Mutating a nanobody against a YCII-related protein

The target is a YCII-related domain-containing protein from Pseudomonadota.

Target sequence: MKYYLCKYIPPRADFLPTMSSDERTWMQQHGAYMDDLLEKGVIVAHGPVMDPAGGYGVSLYQIADDGDIAAYTSQDPIVKNGAGHYEHYPMLQLHSRG

Starting nanobody, numbered sequentially along the chain: EVQLVESGGGLVQPGGSLRLSCAASGVTLGAIAMGWFRQAPGKGREFVATHPGIGDDGRTNYADSVKGRFTISRDNAGNSVYLQMNSLRAEDTAVYYCLFMGLSIGRSWEFDFYWGQGTQVTVSS

Backbone model:
């Protein structure tokens, strides 16, 4: 297994408080995608993070050694609709309760 | 129904001070972040400061342009947020908006956002 900290970076610093109706729909689809990956065990945790430079999303991945992290994050509906991008950070270890 | 009432804006000389207030009503308490944004003429809405939710030991956060000059605070009940603005400069001229943000319980990544109508701050000689 290999592990990643993935950060979803919104398209602008004020994204969350200024989302359009379409952007709110894409955020709901993002949440559903995160919940699906959590149910499948691809990620062990996810959630929005408050930051003064602008909020971001975090998700903690555990994937096969030959897996491609970008294959998962590129399928996120919010990214597919052009609302932001991901940063991927390899993790040396991931400890979780489950 | 959530309502936000801002006050404390006005005209002030460079180097002066103002204190903005935002009172919230109709809000159900939860993990609630409160903050300030501003919008200068011809520009997008810009982050100024945030205060974390009630009972959170997290840090207050500031835009680099206001660090050391502005201080965000809130009352113990968590229904009001304040922005103390010191050493004001011409570039601080903007409409200042209060933000009240919550999370929908039981729905991942669903947010409730409430904005005040804004209060004008003008820094001029």
């Amino acid at each position: 297994m290999k592990y990643y900290l993935c950060k979803y970076i919104p398209p602008r610093a004020d994204f969350l408080p200024t989302m359009s109706s379409d952007e709110r729909t894409w955020m709901q689809q993002h949440g559903a995608y995160m919940d699906d990956l959590l149910e499948k065990g691809v990620i062990v945790a996810h959630g929005p993070v408050m930051d003064p430079a602008g909020g971001y999303g975090v998700s903690l991945y555990q994937i096969a050694d030959d897996g491609d992290i970008a294959a998962y994050t590129s399928q996120d509906p919010i990214v597919k609709n052009g609302a932001g991008h991901y940063e991927h950070y390899p993790m040396l270890q991931l400890h979780s309760r489950g | 129904e959530v309502q936000l009432v801002e006050s404390g804006g006005g005209l002030v000389q460079p180097g002066g001070s103002l204190r903005l207030s935002c009172a919230a009503s109709g809000v159900t308490l939860g993990a609630i972040a409160m903050g300030w944004f501003r919008q200068a003429p011809g520009k997008g809405r810009e982050f100024v400061a945030t205060h974390p939710g009630i009972g959170d030991d997290g840090r207050t956060n500031y835009a680099d342009s206001v660090k050391g000059r502005f201080t965000i605070s809130r009352d113990n009940a968590g229904n009001s947020v304040y922005l103390q603005m010191n050493s004001l400069r011409a570039e601080d001229t903007a409409v200042y908006y209060c933000l009240f943000m919550g999370l929908s319980i039981g729905r991942s990544w669903e947010f409730d956002f409430y904005w005040g109508q804004g209060t004008q701050v003008t820094v001029s000689s």

Every structure and outcome here is a computational prediction, with no laboratory measurement behind it.

Should the binder carry L103G and F111Y, its predicted affinity falls far below that of the starting design, the first reference. Both positions lie in the binder's CDR3 loop, where Leu103 makes no lasting contact and Phe111 sits against target Leu16, Met27 and Pro48. Tyrosine's hydroxyl may be unwelcome among these nonpolar side chains, or glycine may loosen the loop. The variant cannot be placed reliably on the target, so neither idea can be checked.

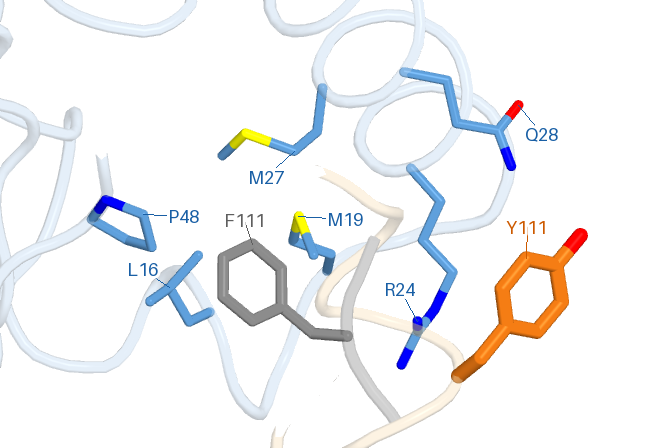
F111Y laid onto the earlier design's pose near target Leu16, Met27 and Pro48, with the old side chain gray, the new one orange and target residues blue. Each close-up shows one of several predicted models, with close polar atoms joined by dashes; the discussion ignores those that don't recur across predictions.

According to the prediction, M101G with F113Y makes the binder about as good as before at holding the target. In CDR3, Gly101 gives up the methionine's contact with target Met50, while Tyr113 rests on target Leu16 and Pro17 as the phenylalanine does. Binder Ser108 also loses its packing against target Gly31. The lost contacts appear dispensable in this setting, and the reference stays.

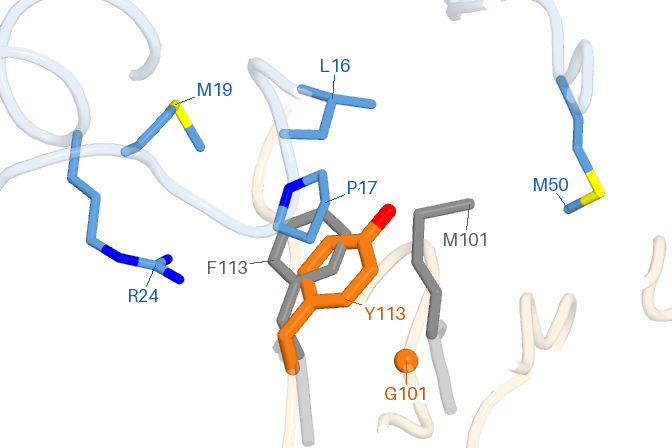
F113Y and M101G, with target Leu16, Pro17 and Met50.

Relative to the reference, L99P with S108N makes the modelled interaction far weaker. In the reference's CDR3, Leu99 touches target Pro17, and Ser108 lies against a target helix at Gly31, hydrogen bonding to Asp35. The variant has no trustworthy bound structure. Proline could distort the base of the loop, and asparagine could be too large for the serine's place.

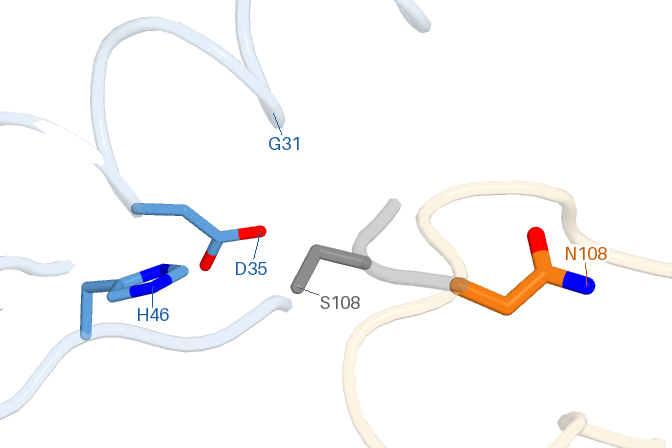
S108N, with target Gly31, Asp35 and His46.

Together, L103V, F111L and F113S greatly weaken predicted binding. Binder Leu103 has no regular partner, but Phe111 and Phe113 between them cover target Leu16, Pro17, Met27 and Pro48. Exchanging both rings for smaller side chains probably removes too much nonpolar surface, although no dependable complex emerges to show it.

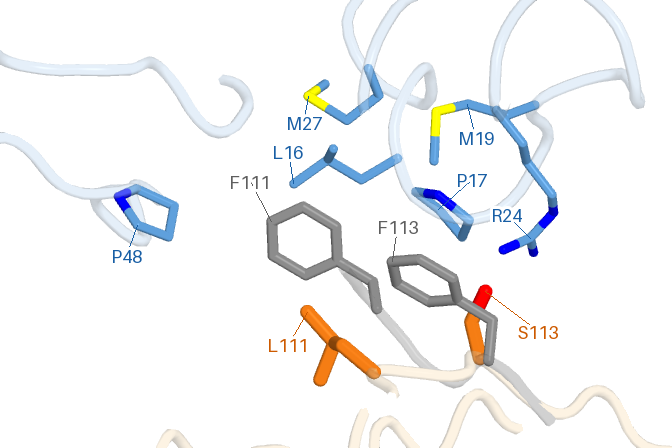
F111L and F113S laid onto the earlier design's pose, with target Leu16, Pro17, Met27 and Pro48.

Set against the reference, the variant with T50M, W109Y and F111K is predicted to bind far more weakly. Binder Thr50, in CDR2, only grazes target Met50. Trp109, in CDR3, is lodged between the target's helix (Met27, His30, Gly31) and strands (Gly47, Pro48, Gly57), and hydrogen bonds to its His46. Tyrosine may fill that space poorly, and Lys111 would bring a charge to a nonpolar patch. The variant's placement is uncertain, and the effects cannot be separated.

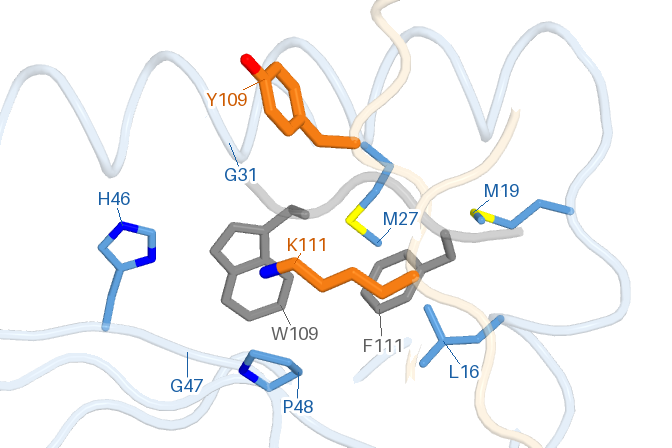
W109Y and F111K, with target Leu16, Met27, Gly31, His46 and Pro48.

Should the binder carry T50N and L103K, its affinity is expected to fall sharply. The contacts do not explain this: binder Thr50 merely brushes target Met50, Leu103 has no consistent contact, and the variant yields no convincing complex. Every variant so far that alters Leu103 fares badly, which could reflect a role in shaping CDR3, but each carries other mutations too.

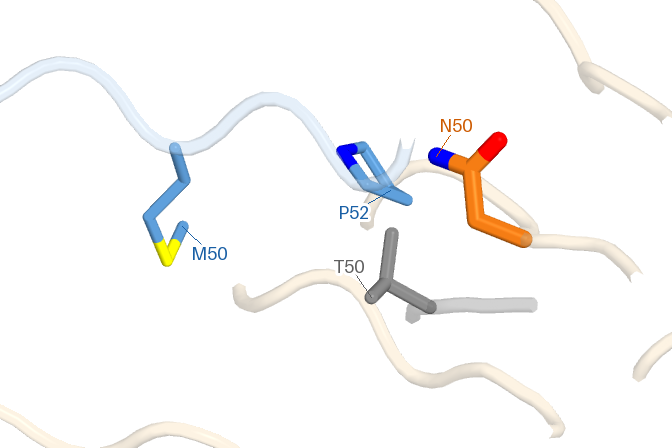
Binder mutation T50N, with target Met50 and Pro52.

According to the prediction, P52E with F113H makes the binder better at holding the target. His113 keeps a ring against target Pro17 and forms a hydrogen bond to the backbone of target Leu16, which a phenylalanine side chain cannot do. In CDR2, Glu52 reaches target Pro17, whereas the proline it replaces has no stable contact. Binder Thr50 also settles against Pro17, while framework residues Phe37 and Asn61 let go of target Pro17 and Pro52, respectively. A polar ring plausibly suits the accessible backbone of this target loop, though either mutation may be responsible. This variant becomes the reference.

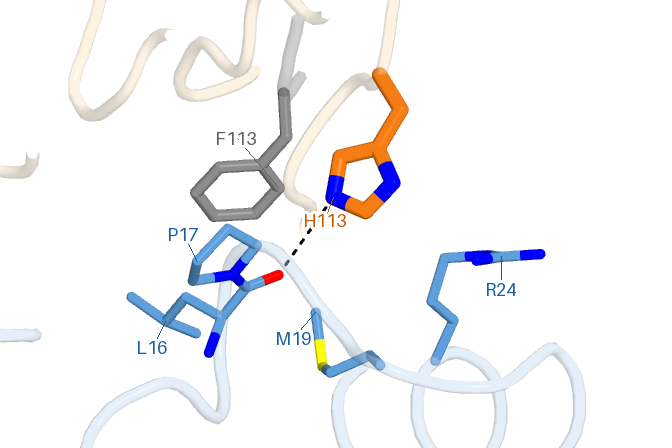
F113H, with target Leu16, Pro17, Met19 and Arg24.

Relative to the new reference, L29G, A33L and R59Y make the computed interaction stronger. In CDR2, Arg59 hydrogen bonds to the backbone of target Ala13, whereas Tyr59 lies along a different target loop at Met50, Asp51 and Pro52. In CDR1, Leu33 reaches target Pro17, which the short alanine does not, and binder Thr50 and Glu52 cease to pack there. Position 29 has no lasting contact in either form. The gain may come from the broad ring and the longer aliphatic side chain each covering a target loop. All three mutations are carried forward.

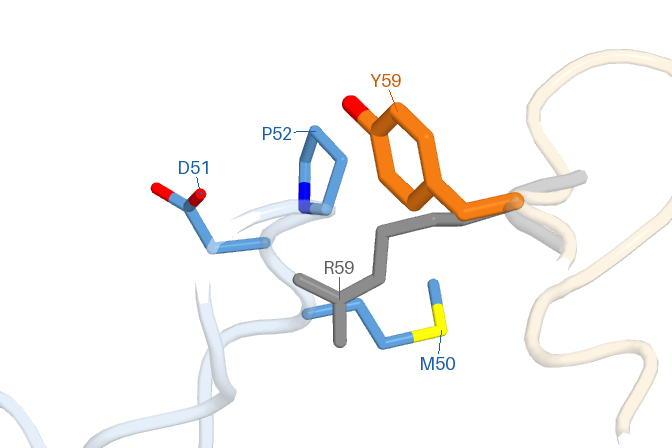
R59Y, with the old binder laid onto the new pose beside target Met50, Asp51 and Pro52.

S108T combined with H113F greatly weakens predicted binding. Thr108 keeps the hydrogen bond to target Asp35 but packs against His46 instead of Gly31. Phe113 touches target Leu16, Pro17, Met19 and Arg24, yet lacks the hydrogen bonds that His113 makes in this reference to the Leu16 backbone and to Arg24. Packing alone may be a poor substitute for those bonds, though threonine's added methyl group could also disturb the fit against the helix.

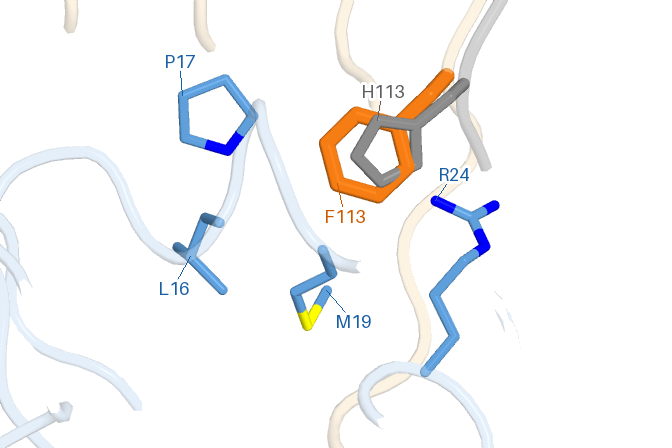
H113F, with target Leu16, Pro17, Met19 and Arg24.

For I32N with F111H versus the reference, the prediction is far weaker binding. Ile32, in CDR1, only skims target Met50, while Phe111 still occupies the patch formed by target Leu16, Met27 and Pro48. No reliable arrangement is found for the variant. Histidine may suit position 113, where it has hydrogen bond partners, yet be too polar for position 111. A contribution from Asn32 cannot be excluded.

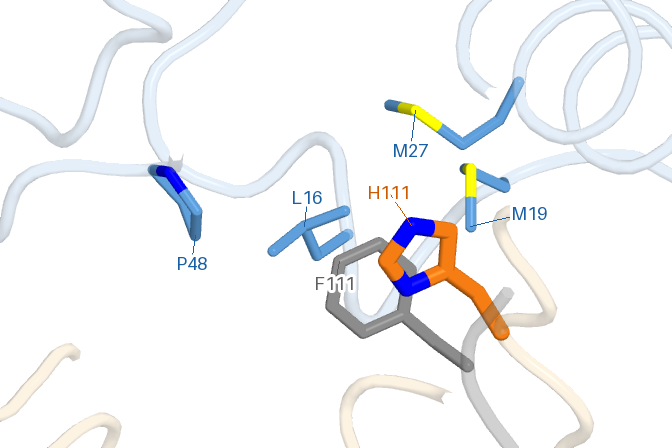
F111H, with target Leu16, Met19, Met27 and Pro48.

Should the binder carry L33Y and L99W, its predicted affinity falls. Both leucines touch target Pro17 in the reference. Trp99 stays there, but Tyr33 shifts to target Leu16. Aromatic rings often stack well on proline, but two bulky replacements may crowd a site that the leucines already fit. The leucines are kept.

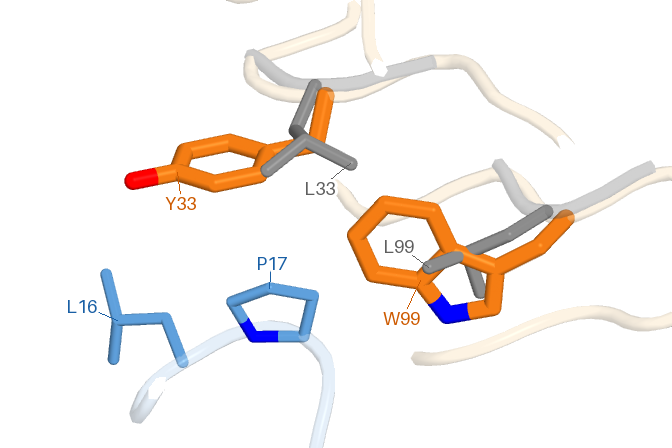
L33Y and L99W, with target Leu16 and Pro17.

According to the prediction, I32Q with Y59D makes the binder worse at holding the target. Gln32, like the isoleucine, makes only glancing contact with target Met50. Asp59 still touches target Pro52 but loses the tyrosine's contacts with Met50 and Asp51. The smaller covered surface is a likely cause, perhaps along with repulsion between the new carboxylate and target Asp51, although Y59D is not tested alone.

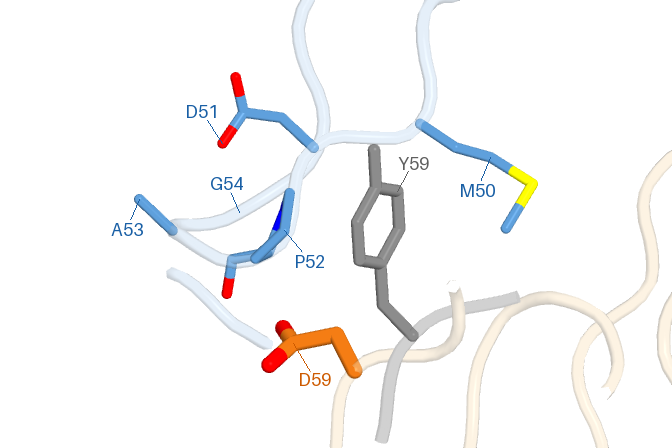
Y59D, with target Met50, Asp51 and Pro52.

Relative to the reference, D57V with M101V makes the modelled interaction far stronger. The local changes are modest: Val57, in CDR2, just reaches target Met50 where the aspartate has no regular contact, and Val101 rests on target Leu16 as Met101 does in this reference. Elsewhere, binder Leu33 gains target Leu16, and binder Glu52 and Ile54 close on target Met50. Binder His113 loses its packing with Pro17 and its hydrogen bond to Arg24. Removing a charge and shortening a flexible side chain may let the loops settle around the target's nonpolar residues. Both valines enter the reference, with the credit undivided between them.

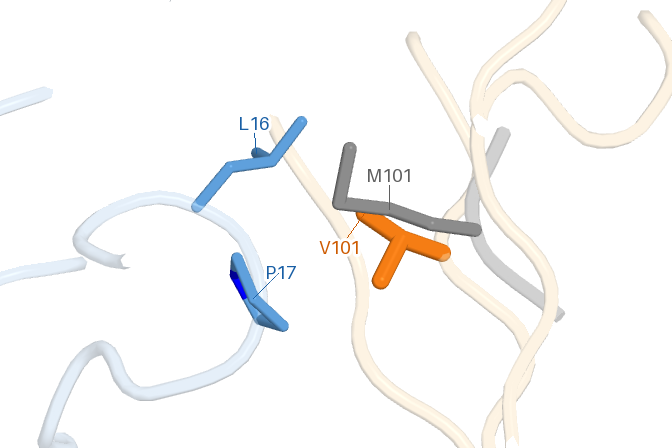
M101V, with target Leu16 and Pro17.

G30N, I54V and G58S leave predicted binding essentially unchanged. Val54, in CDR2, keeps the isoleucine's contact with target Met50, so a slightly smaller branched side chain seems sufficient. Binder positions 30 and 58 have no persistent contact before or after. The mutations are not adopted.

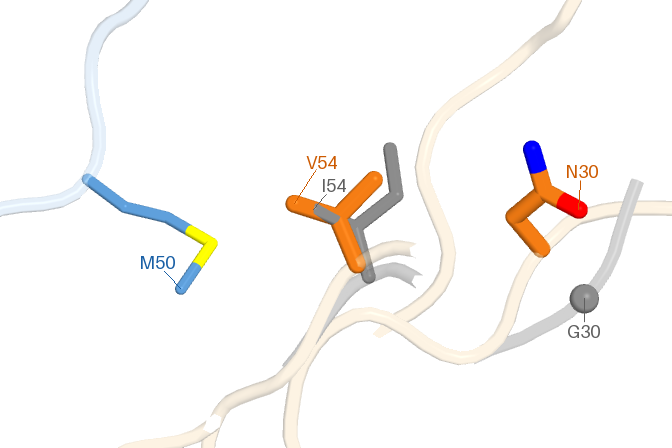
I54V and G30N, with target Met50.

Compared with the reference, the variant with I32L, L99Q and F111Y is computed to bind more weakly. Leu32 preserves the isoleucine's contact with target Leu16, and Gln99 stays on target Pro17 while adding a hydrogen bond to its backbone. Tyr111 keeps target Leu16, Met19 and Met27 but loses Pro48, and binder His113 parts from Met19. The new hydrogen bond apparently does not repay the combined costs. As in the first variant, the hydroxyl at position 111 is a plausible but unproven culprit.

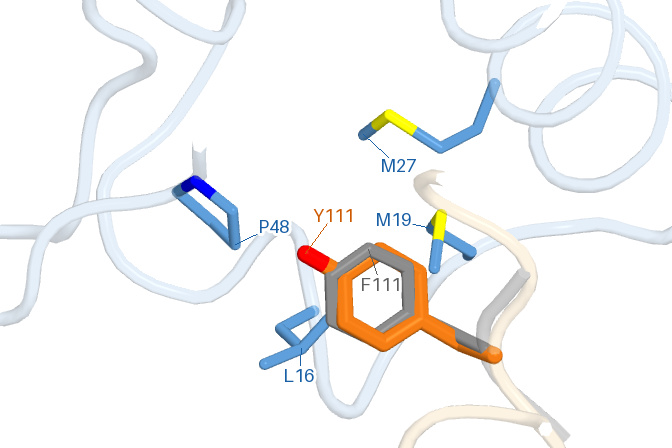
F111Y, with target Leu16, Met19, Met27 and Pro48.

Should the binder carry G30N and A31V, its affinity is expected to hold roughly steady. Neither CDR1 position engages the target with its old or new residue, which probably explains the tolerance. The reference is retained.

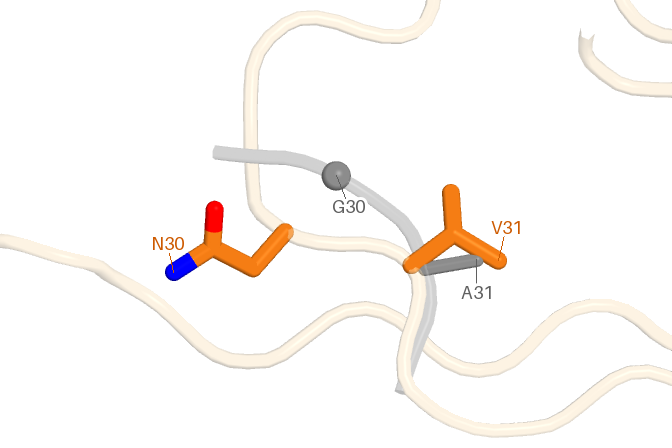
G30N and A31V, with no target residue near enough to draw.

According to the prediction, F111E with H113A makes the binder much worse at holding the target. In the reference, Phe111 nestles among target Leu16, Met19, Met27 and Pro48, while His113 bonds to the Leu16 backbone and leans on Met19 and Arg24. The variant finds no well-defined position. Glutamate would be costly to bury in that patch, and alanine offers neither a ring nor a side-chain hydrogen bond, so both may contribute.

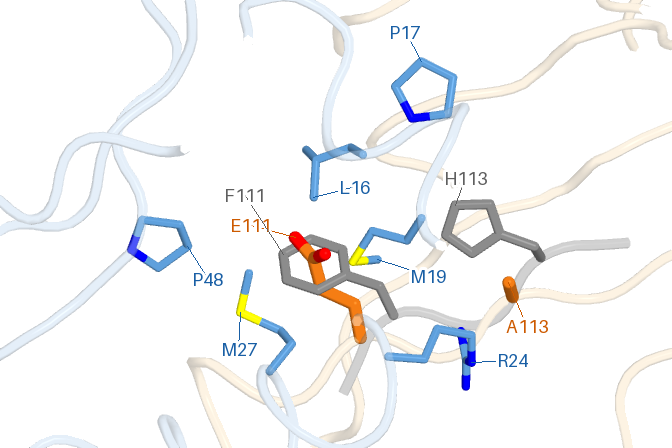
F111E and H113A, with target Leu16, Met19, Arg24, Met27 and Pro48.

Relative to the reference, T50R with F111D makes the predicted interaction far weaker. Binder Thr50 has only marginal contact with target Pro17, and a long, charged arginine may not fit in its place. Aspartate would again put a charge where Phe111 meets nonpolar target side chains. With no credible complex for the variant, both explanations remain inferences.

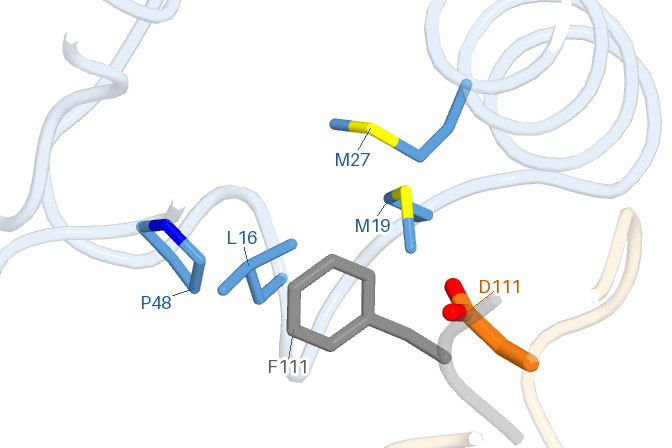
F111D, with target Leu16, Met19, Met27 and Pro48.

The best design overall carries L29G, A33L, P52E, D57V, R59Y, M101V and F113H. It is predicted to bind far better than the starting nanobody, and its interface is modelled with confidence.

Final sequence: EVQLVESGGGLVQPGGSLRLSCAASGVTGGAILMGWFRQAPGKGREFVATHEGIGDVGYTNYADSVKGRFTISRDNAGNSVYLQMNSLRAEDTAVYYCLFVGLSIGRSWEFDHYWGQGTQVTVSS

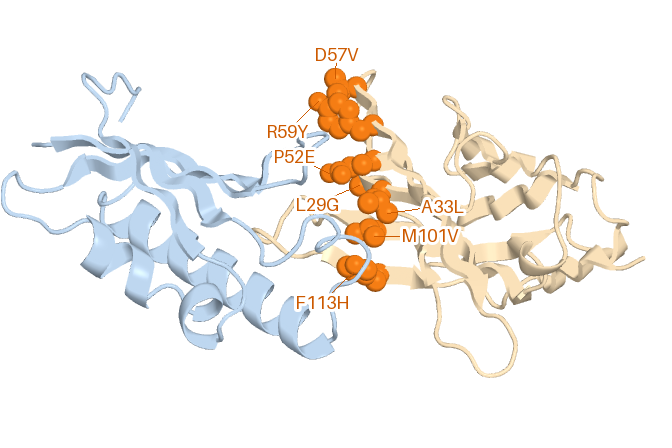
The whole final complex, with the target pale blue, the binder pale orange and the side chains that differ from the start as orange spheres.

Against this target, the predictions favor an interface built around CDR3. Trp109 spans the space between the target's helix and strands and bonds to His46, while the small, polar Ser108 bonds to target Asp35. Position 111 appears to need a nonpolar ring against target Leu16, Met19, Met27 and Pro48: every variant that replaces the phenylalanine does worse, though always with other mutations present. At position 113 the favored residue is histidine, a ring that can also hydrogen bond to the backbone of target Leu16.

Around this core, the predictions favor covering two target loops. Binder Ile32, Leu33, Leu99 and Val101 supply moderately sized aliphatic side chains for the loop bearing Leu16 and Pro17, joined by framework Phe37 at Pro17 and Thr18. Binder Tyr59 lays a broad ring across target Met50, Asp51 and Pro52, with Glu52 and Ile54 also meeting Met50. Binder positions 30, 31 and 58 seem tolerant of the changes tried. Bearing in mind that no mutation is tested alone, the predictions argue against polar, charged or smaller residues at binder position 111, replacing Ser108 or Trp109, small side chains at 113, aspartate at 59, proline at 99, and bulky rings at both 33 and 99. They also suggest leaving binder Thr50 and Leu103 in place, however little these touch the target.